A helical minibinder for a PilZ domain protein

Picture a tyrosine on one of the target's helices, with two phenylalanines close by and acidic side chains along a second helix. That is our site, on a PilZ domain-containing protein from Bdellovibrionales, and facing it is a two-helix minibinder of 77 residues. Every structure and binding effect here is computed, a plausible guess rather than a measurement.

Here is the target: MGKVIDLSTRFKATATAQPSAQAVNVVDYNEQKQKILGHERRQIKRTILTEFVSAMVVVPEKGLLKVAIYDISEQGISFDVEAEQGAFQANEEISMRVYLNQKTYFPIEVRVKHVTVEAVEGVTRHGSVFTHQPANDAALQYFVKFIEAVSHGLKKDNGDLMVTKIS

And here is the starting binder: GFKKKKLTDEEIEEMRKKLRKSFKEEIKELKKKLDEQLENVKTEEDLADYFKNAPKEIKKKIKVQLSKIKKLLKYAN

Structure prediction before any mutation:
Amino acid sequence: MGKVIDLSTRFKATATAQPSAQAVNVVDYNEQKQKILGHERRQIKRTILTEFVSAMVVVPEKGLLKVAIYDISEQGISFDVEAEQGAFQANEEISMRVYLNQKTYFPIEVRVKHVTVEAVEGVTRHGSVFTHQPANDAALQYFVKFIEAVSHGLKKDNGDLMVTKIS
Amino acid sequence: GFKKKKLTDEEIEEMRKKLRKSFKEEIKELKKKLDEQLENVKTEEDLADYFKNAPKEIKKKIKVQLSKIKKLLKYAN
């Protein structure tokens, strides 16, 4: 990544010869902390997604199957199904309900694009795309903007190493 | 500082789990507070306002949570 220093002095550092006191250990140390922070950011996002909405898939003749939203964007939604409950197939079109509370939900139609077994987590992760555009569904559009605002807040605190901000 | 208090990887992971649990409880309480606003939503504009306000409070809690994690990581060396 070259946090600021390398990008702003790219050929200057090369031209001045490499000092023996190179900050290799500092870069590795910060990389380890950034990996932990990245994991915690994903956990924060997952907690927000699971506590603010309840996602259900409408399974014909079986009812509603609770699924966990893994991520959402303007293009689609990624969701997890417990491995014991099975999995959907690629190219399958499914109807989902995203409940904001017990009475209020908005419907989503998606097509499954990818199915990946996540054995350690005990889930099957589904990548899907909306089969209708969010711009034609105001409620879905505002929900996506809400998730993007959460994601932006997480990126804004992305571990900038500038000294004045860290201390 | 110069004198570091060292925690084991297991101690750090356990403290991270406690921070995640506390954060989850805070988010549940925030959700309850915001659900009262959702009961008053009657138009798409009301729904937009609901989603406009939730990110501000969530961003505050994210910032606090990340700060707690950063402080914890000072003991991970």
């Amino acid at each position: 990544m070259g946090k600021v220093i390398d990008l702003s002095t790219r050929f200057k550092a090369t031209a001045t010869a490499q000092p023996s006191a190179q900050a290799v250990n500092v870069v590795d140390y910060n990389e380890q902390k950034q990996k932990i922070l990245g994991h915690e950011r994903r956990q924060i996002k997952r907690t927000i997604l699971t506590e603010f909405v309840s996602a259900m898939v409408v399974v014909p003749e079986k009812g509603l199957l609770k699924v966990a939203i893994y991520d959402i964007s303007e293009q689609g939604i990624s969701f997890d199904v417990e491995a014991e409950q099975g999995a959907f197939q690629a190219n399958e079109e499914i109807s989902m309900r995203v409940y904001l509370n017990q009475k209020t939900y908005f419907p989503i139609e998606v097509r499954v694009k990818h199915v990946t077994v996540e054995a350690v987590e005990g889930v099957t992760r589904h990548g899907s795309v909306f089969t209708h555009q969010p711009a034609n569904d105001a409620a879905l559009q505002y929900f996506v903007k809400f998730i993007e605002a959460v994601s932006h807040g997480l990126k804004k605190d992305n571990g900038d190493l500038m000294v004045t901000k860290i201390s | 500082g110069f004198k570091k208090k060292k925690l084991t990887d297991e101690e750090i992971e356990e403290m991270r789990k406690k921070l995640r649990k506390s954060f989850k409880e805070e988010i549940k309480e925030l959700k309850k507070k915001l659900d009262e606003q959702l009961e008053n939503v009657k138009t798409e504009e009301d729904l937009a306002d609901y989603f406009k306000n939730a990110p501000k409070e969530i961003k505050k809690k994210i910032k606090v949570q990340l700060s707690k994690i950063k402080k914890l990581l000072k003991y991970a060396n």

Mutations are always in the binder, and the residues they touch are always the target's. Each trial builds on the best design so far, and only a predicted improvement is carried forward.

We begin with Arg20→Ile/Leu73→Ala. Arg20, on the binder's first helix, forms a salt bridge with the target's Glu40 and leans on Gln43, while Leu73, on the second, covers Ile36 and Leu37. Binding is expected to fall far below that of the starting design. Ile20 keeps only Gln43 and Ala73 only Ile36. Either the lost charge pair or the reduced hydrophobic cover could be responsible.

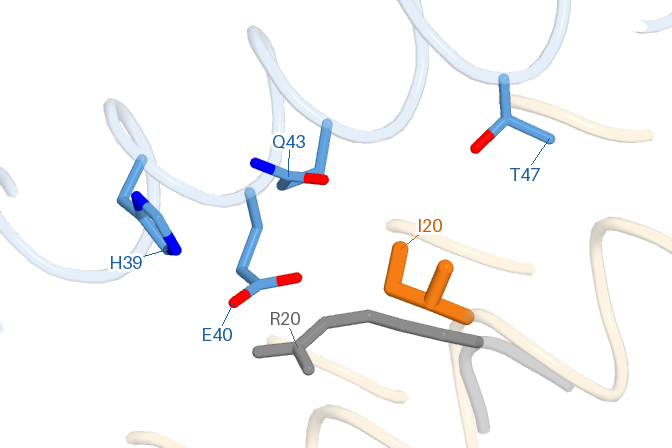
Arg20→Ile near the target's Glu40 and Gln43, with the old side chain gray, the new one orange and target residues blue, as in every close-up. The close-ups each come from a single predicted structure, whose polar contacts are dashed; some don't hold up in repeat predictions, and the text doesn't count them.

Next is Phe23→Asn/Asp35→Pro, both on the first helix. Phe23 lies against Ile44, Thr47 and Ile48, and Asp35 just grazes Leu100 and Asn101. For this binder, the pair is predicted to hinder binding severely. No reliable bound arrangement emerges. Asparagine is a poor match for isoleucines, and proline tends to break helices, so both are suspects.

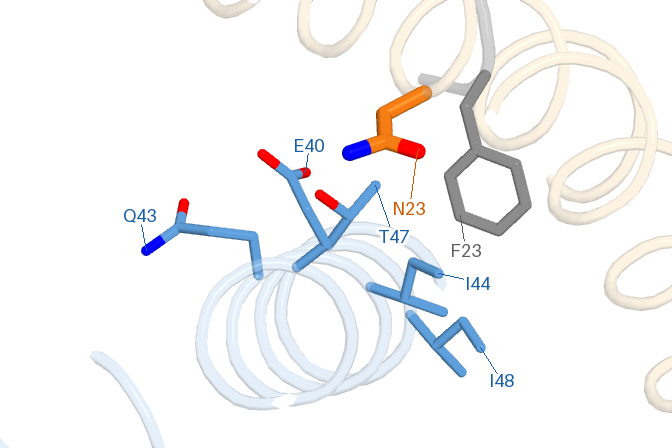
Phe23→Asn, overlaid on the earlier pose, beside the target's Ile44, Thr47 and Ile48.

Now take Arg20→Gln/Lys70→Arg. Arg20 pairs with Glu40, and Lys70, on the second helix, touches Leu37 and pairs with Asp157 near the positive Arg41. Edited this way, the binder should bind about as strongly. Gln20 hydrogen-bonds to Glu40, while Arg70 bridges Asp157 and Asp160 and reaches Gly159 and Val163. The salt bridge at position 20 seems dispensable, unless Arg70 is compensating.

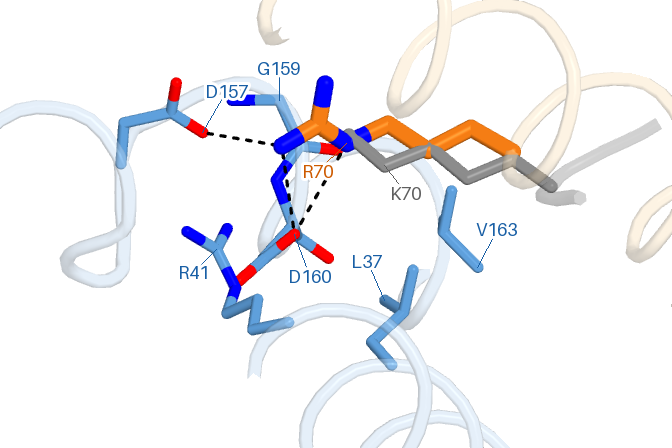
Lys70→Arg among the target's Arg41, Asp157, Gly159, Asp160 and Val163.

In Phe23→Val/Lys31→Arg, we change the ring on Ile44, Thr47 and Ile48, and a first-helix lysine that touches Phe52 and hydrogen-bonds to the Leu100 backbone. The predicted direction for binding is downward. Val23 loses steady contact, although Arg31 hydrogen-bonds to Ser54 and the backbones of Glu51, Phe52 and Tyr99. Valine may be too short, and the new polar bonds apparently do not make up the difference.

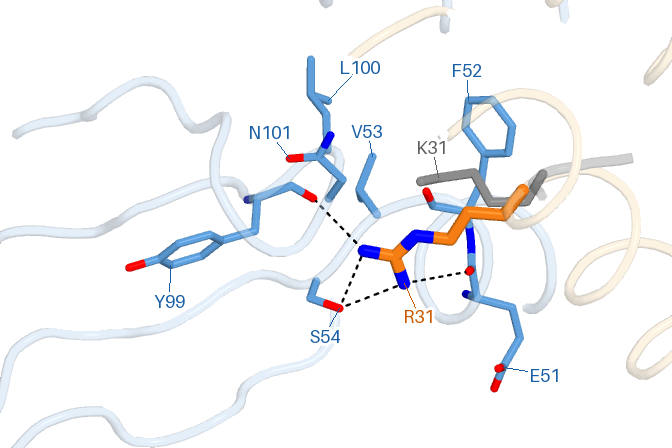
Lys31→Arg with the target's Glu51, Phe52, Ser54, Tyr99 and Leu100.

On the second helix, we try Ala48→Trp/Phe51→Ile. Ala48 touches Tyr142, and Phe51 nestles among Leu100, Tyr142, Phe143 and Phe146. Predicted affinity stands far below that of the best design so far. The binder shifts, Trp48 spreads over Ala138, Ala139 and Tyr142, and Ile51 lets go of Leu100 and Phe143. Plausibly, isoleucine cannot fill this aromatic pocket as a ring does.

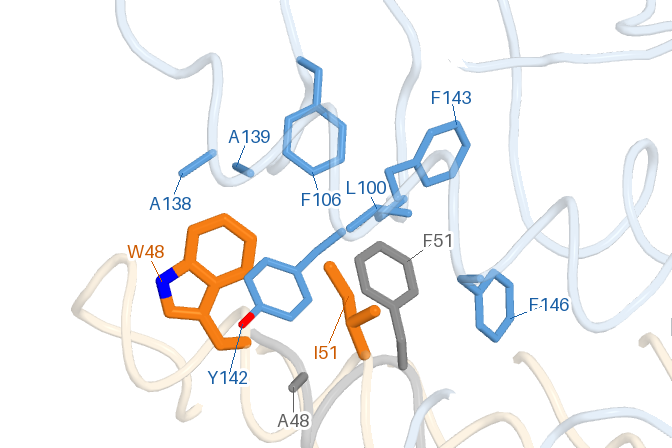
Ala48→Trp/Phe51→Ile against the target's Leu100, Ala139, Tyr142, Phe143 and Phe146.

Then comes Arg20→Thr/Ile27→Tyr, replacing Glu40's partner and a first-helix isoleucine that rests on Glu51 and Phe52. Against the best design so far, its computed binding is judged much worse. Thr20 still hydrogen-bonds to Glu40. Tyr27 trades Phe52 for Thr47 and Ile48, while the binder's Phe23 loses Ile48 and its Lys24 and Lys28 lose packing against Glu51. The bulky ring may crowd its neighbors, though threonine could contribute.

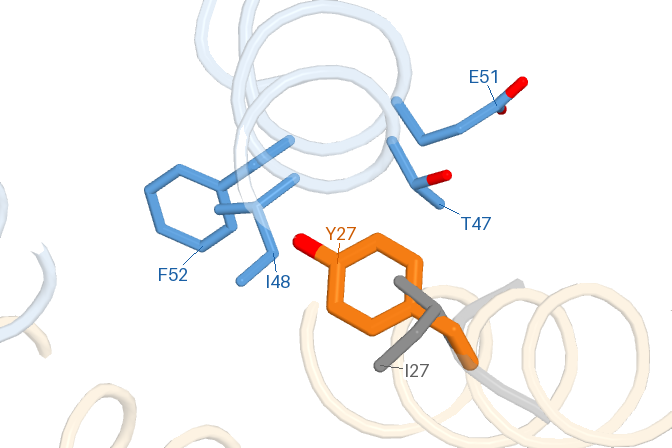
Ile27→Tyr beside the target's Thr47, Ile48, Glu51 and Phe52.

Consider Lys70→Tyr/Asn77→Gln. Lys70 sits by Leu37, Arg41 and Asp157, and the terminal Asn77 hydrogen-bonds to Tyr29. With this variant, binding is expected to stay about level. Tyr70 keeps only Leu37, and Gln77 scarcely reaches Tyr29. Losing the attraction to Asp157 may be offset by losing the repulsion from Arg41.

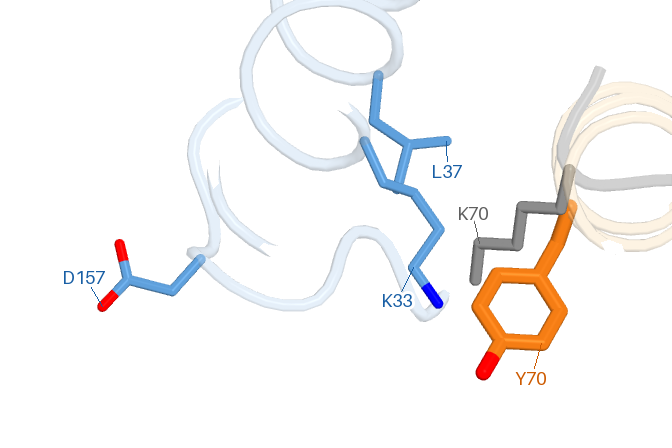
Lys70→Tyr near the target's Lys33, Leu37 and Asp157.

We turn to Arg16→Asn/Pro55→Glu. Arg16, on the first helix, touches Ile36, hydrogen-bonds to His39 and pairs with Glu40. Pro55, inside the second helix, meets Phe146 and Ala149. The pair is predicted to help binding, and we carry both mutations forward. Asn16 merely touches Glu40, Glu55 keeps the proline's partners, and the binder's Glu44 and Leu47 now reach Tyr142. Removing a proline may relax the helix, but the two mutations are not tested separately.

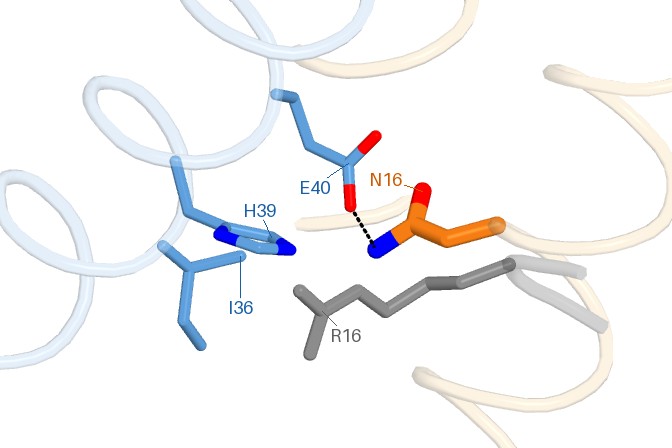
Arg16→Asn with the target's Ile36, His39 and Glu40.

At the binder's tail we try Ala76→Leu/Asn77→Gln. Ala76 only brushes Lys33, and Asn77 now has no steady partner. So edited, the binder should hold the target about as strongly. Leu76 reaches Gln32 and Lys33, while Gln77 stays free. Extra contact at a probably mobile chain end seems to count for little.

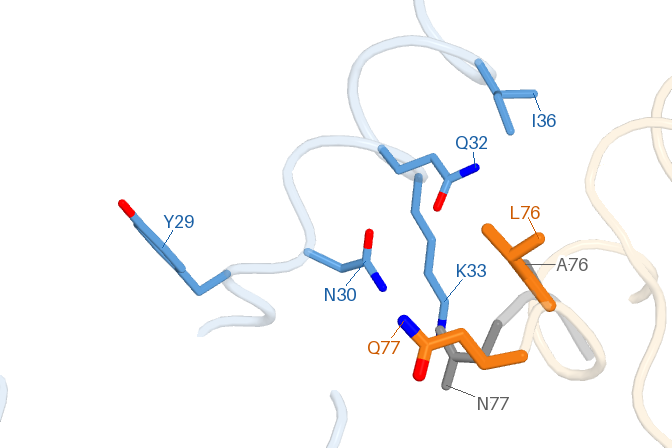
Ala76→Leu/Asn77→Gln near the target's Tyr29, Gln32, Lys33 and Ile36.

Next, Lys24→Asn/Leu47→Glu. Lys24, on the first helix, lies along Thr47 and pairs with Glu51, and Leu47, on the second, covers Ala139 and Tyr142. Here the prediction points steeply downward. Neither new residue holds a steady contact, and the binder moves. A salt bridge is gone and a charge replaces a hydrophobic contact, and either might unseat it.

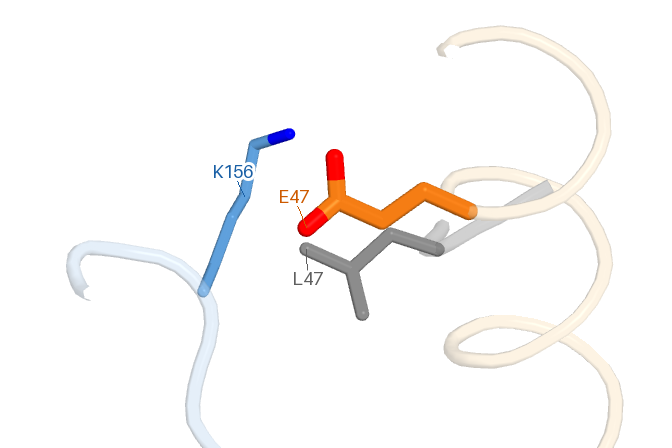
Leu47→Glu, with the old binder overlaid on the new pose and the target's Lys156 drawn.

Leu47→Met/Ala76→Val again changes the leucine on Ala139 and Tyr142, along with the alanine near Lys33. Modelled affinity stands roughly level with the best design so far. Met47 keeps both partners and adds Leu100, and Val76 meets Gln32 and Ile36. Methionine presumably preserves the greasy character that glutamate lacks.

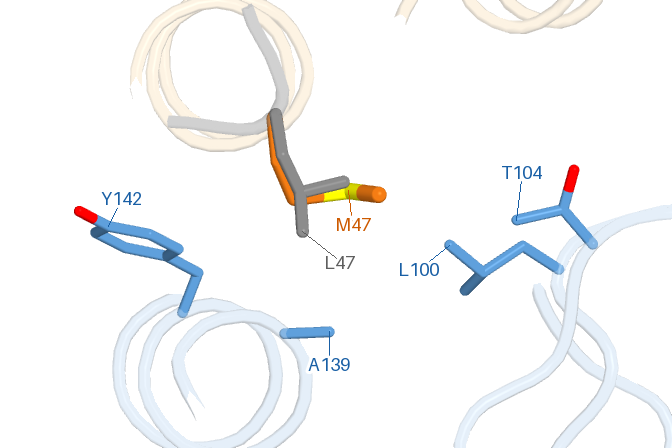
Leu47→Met among the target's Leu100, Ala139 and Tyr142.

Now Glu13→Asn/Gln65→Met. Glu13, on the first helix, sits near the like-charged Glu40, and Gln65, on the second, touches Ile44. Computed binding is judged about equivalent. Asn13 has no lasting contact and Met65 stays on Ile44, which suggests that neither the repulsion nor the polarity at 65 costs much.

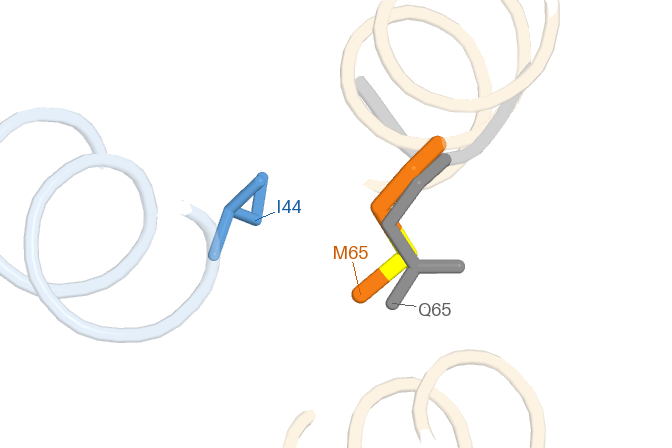
Gln65→Met beside the target's Ile44.

With Phe51→Asn/Lys59→Arg, we alter the ring in the aromatic pocket and a second-helix lysine touching Ala149. Binding is expected to drop sharply. The variant cannot be placed on the target with confidence. Since lysine to arginine is conservative, the likelier cause is a small polar residue facing a hydrophobic pocket.

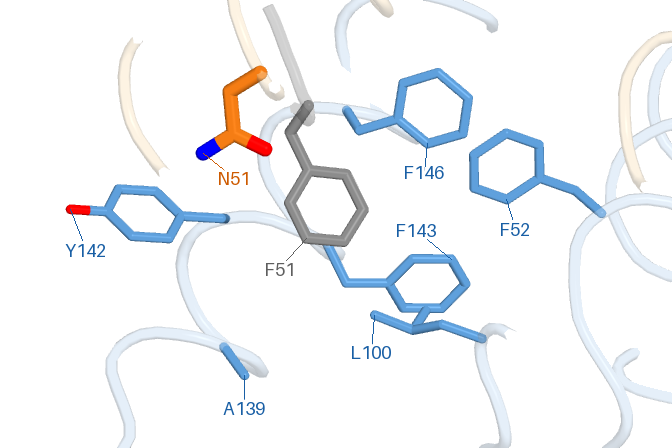
Phe51→Asn, overlaid on the earlier pose, with the target's Leu100, Tyr142, Phe143 and Phe146.

Take Asp35→Gln/Ala48→Glu, where Asp35 skims Leu100 and Asn101, and Ala48 touches Tyr142. The pair is predicted to be essentially neutral for binding. Gln35 touches Asn101 and hydrogen-bonds to the Leu100 backbone, but the binder's Lys31 loses its own bond there, perhaps an even exchange. Glu48 stays on Tyr142, so that position appears to tolerate a charge.

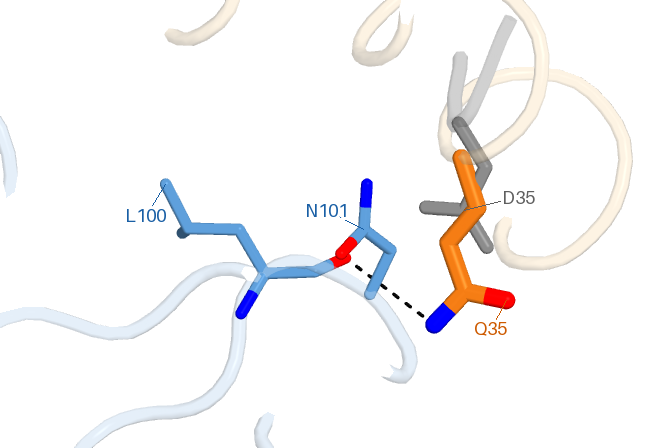
Asp35→Gln at the target's Leu100 and Asn101.

Phe23→Glu/Leu66→Arg changes residues on opposite helices that both touch Ile44, with Phe23 also covering Thr47 and Ile48. With these mutations, the binder should bind far less strongly. Glu23 keeps Ile44 but lands near the negative Glu40, and Arg66 moves to Leu37, Leu154 and Asp157. Putting charges on this hydrophobic stretch is probably costly.

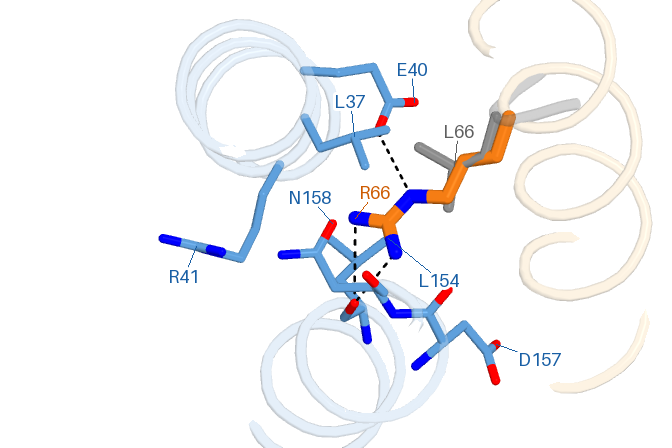
Leu66→Arg, with the old binder overlaid on the new pose, near the target's Leu37, Leu154 and Asp157.

In Phe23→Met/Glu44→Lys, that same ring changes along with a second-helix glutamate that touches Ala138 and hydrogen-bonds to Tyr142. The prediction moves in neither direction to speak of. Met23 only grazes Ile44, and Lys44 keeps just Ala138. The contacts don't explain this tolerance, though methionine is at least long and nonpolar.

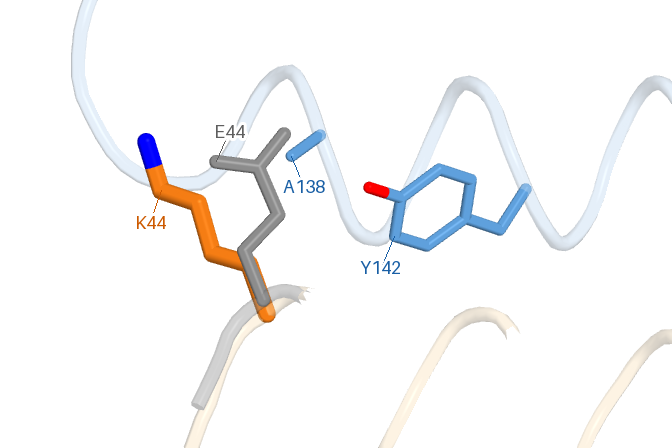
Glu44→Lys with the target's Ala138 and Tyr142.

We come to Ala48→Trp/Ile58→Thr. Ala48 touches Tyr142, and Ile58, also on the second helix, touches Ile48 and Phe146. Predicted affinity stands above that of the best design so far, so both mutations stay. Trp48 lies against Tyr142 and Lys145, and Thr58 keeps the isoleucine's partners. The broad indole may bury more surface, although threonine could share the credit. This also makes Ile51 the likelier problem in the earlier Trp48 variant.

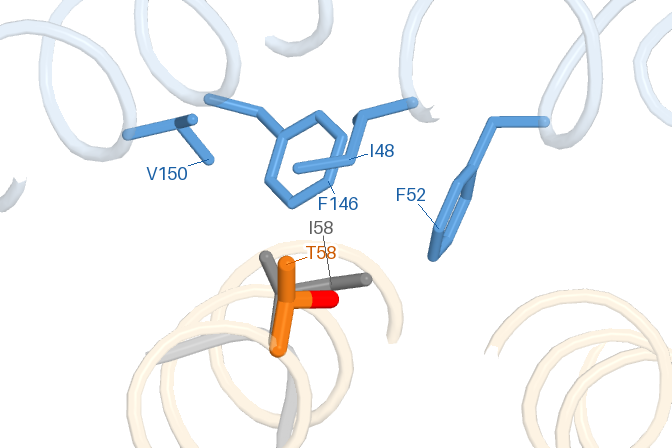
Ile58→Thr among the target's Ile48, Phe52, Phe146 and Val150.

Now Phe23→Tyr/Leu73→Arg, with Phe23 on Ile44, Thr47 and Ile48, and Leu73 on Lys33 and Ile36. Set against the best design so far, its computed binding is judged far worse. The binder shifts, Tyr23 hydrogen-bonds to Glu40 and touches Ile44 and Leu154, and Arg73 hardly reaches Asp157 and Asp160. Either added polar group may pull its side chain from a hydrophobic seat.

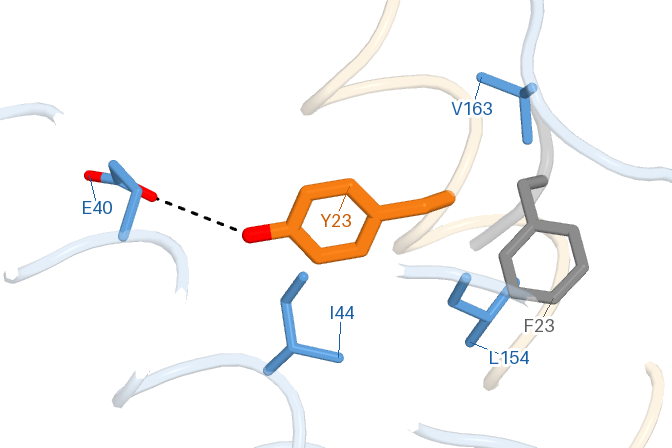
Phe23→Tyr, with the old binder overlaid on the new pose, near the target's Glu40, Ile44, Leu154 and Val163.

The best design overall carries Arg16→Asn/Ala48→Trp/Pro55→Glu/Ile58→Thr. It is predicted to bind far better than the start, with a confidently modelled interface.

Its sequence is: GFKKKKLTDEEIEEMNKKLRKSFKEEIKELKKKLDEQLENVKTEEDLWDYFKNAEKETKKKIKVQLSKIKKLLKYAN

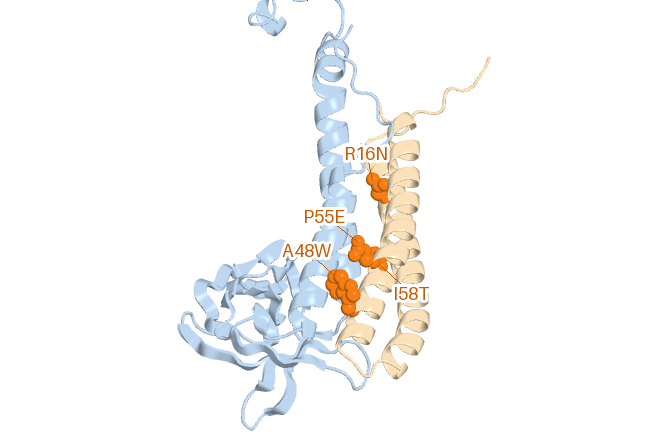
The final complex, with the target pale blue, the binder pale orange and side chains that differ from the start as orange spheres.

So what does this target want? Because mutations come in pairs, the lessons are inferences. The predictions favor a hydrophobic core, with the binder's Phe51 in the pocket formed by the target's Leu100, Tyr142, Phe143 and Phe146, and phenylalanine, or possibly methionine, at binder position 23 facing the target's Ile44 and Ile48. Around these, they favor leucine or methionine at 47, isoleucine at 27, leucines at 66 and 73, and Lys24 paired with the target's Glu51. Binder position 20 does well with arginine or glutamine toward the target's Glu40.

The predicted gains come from Asn16 with Glu55, which removes a helical proline, and from Trp48 with Thr58, which adds a broad ring over the target's Tyr142. Binder positions 13, 44, 65, 70, 76 and 77 look permissive. What the predictions discourage is shrinking the core side chains or making them polar or charged, adding bulk at 27, and probably placing proline inside a helix. Extra hydrogen bonds at the rim do not appear to pay for a disturbed core.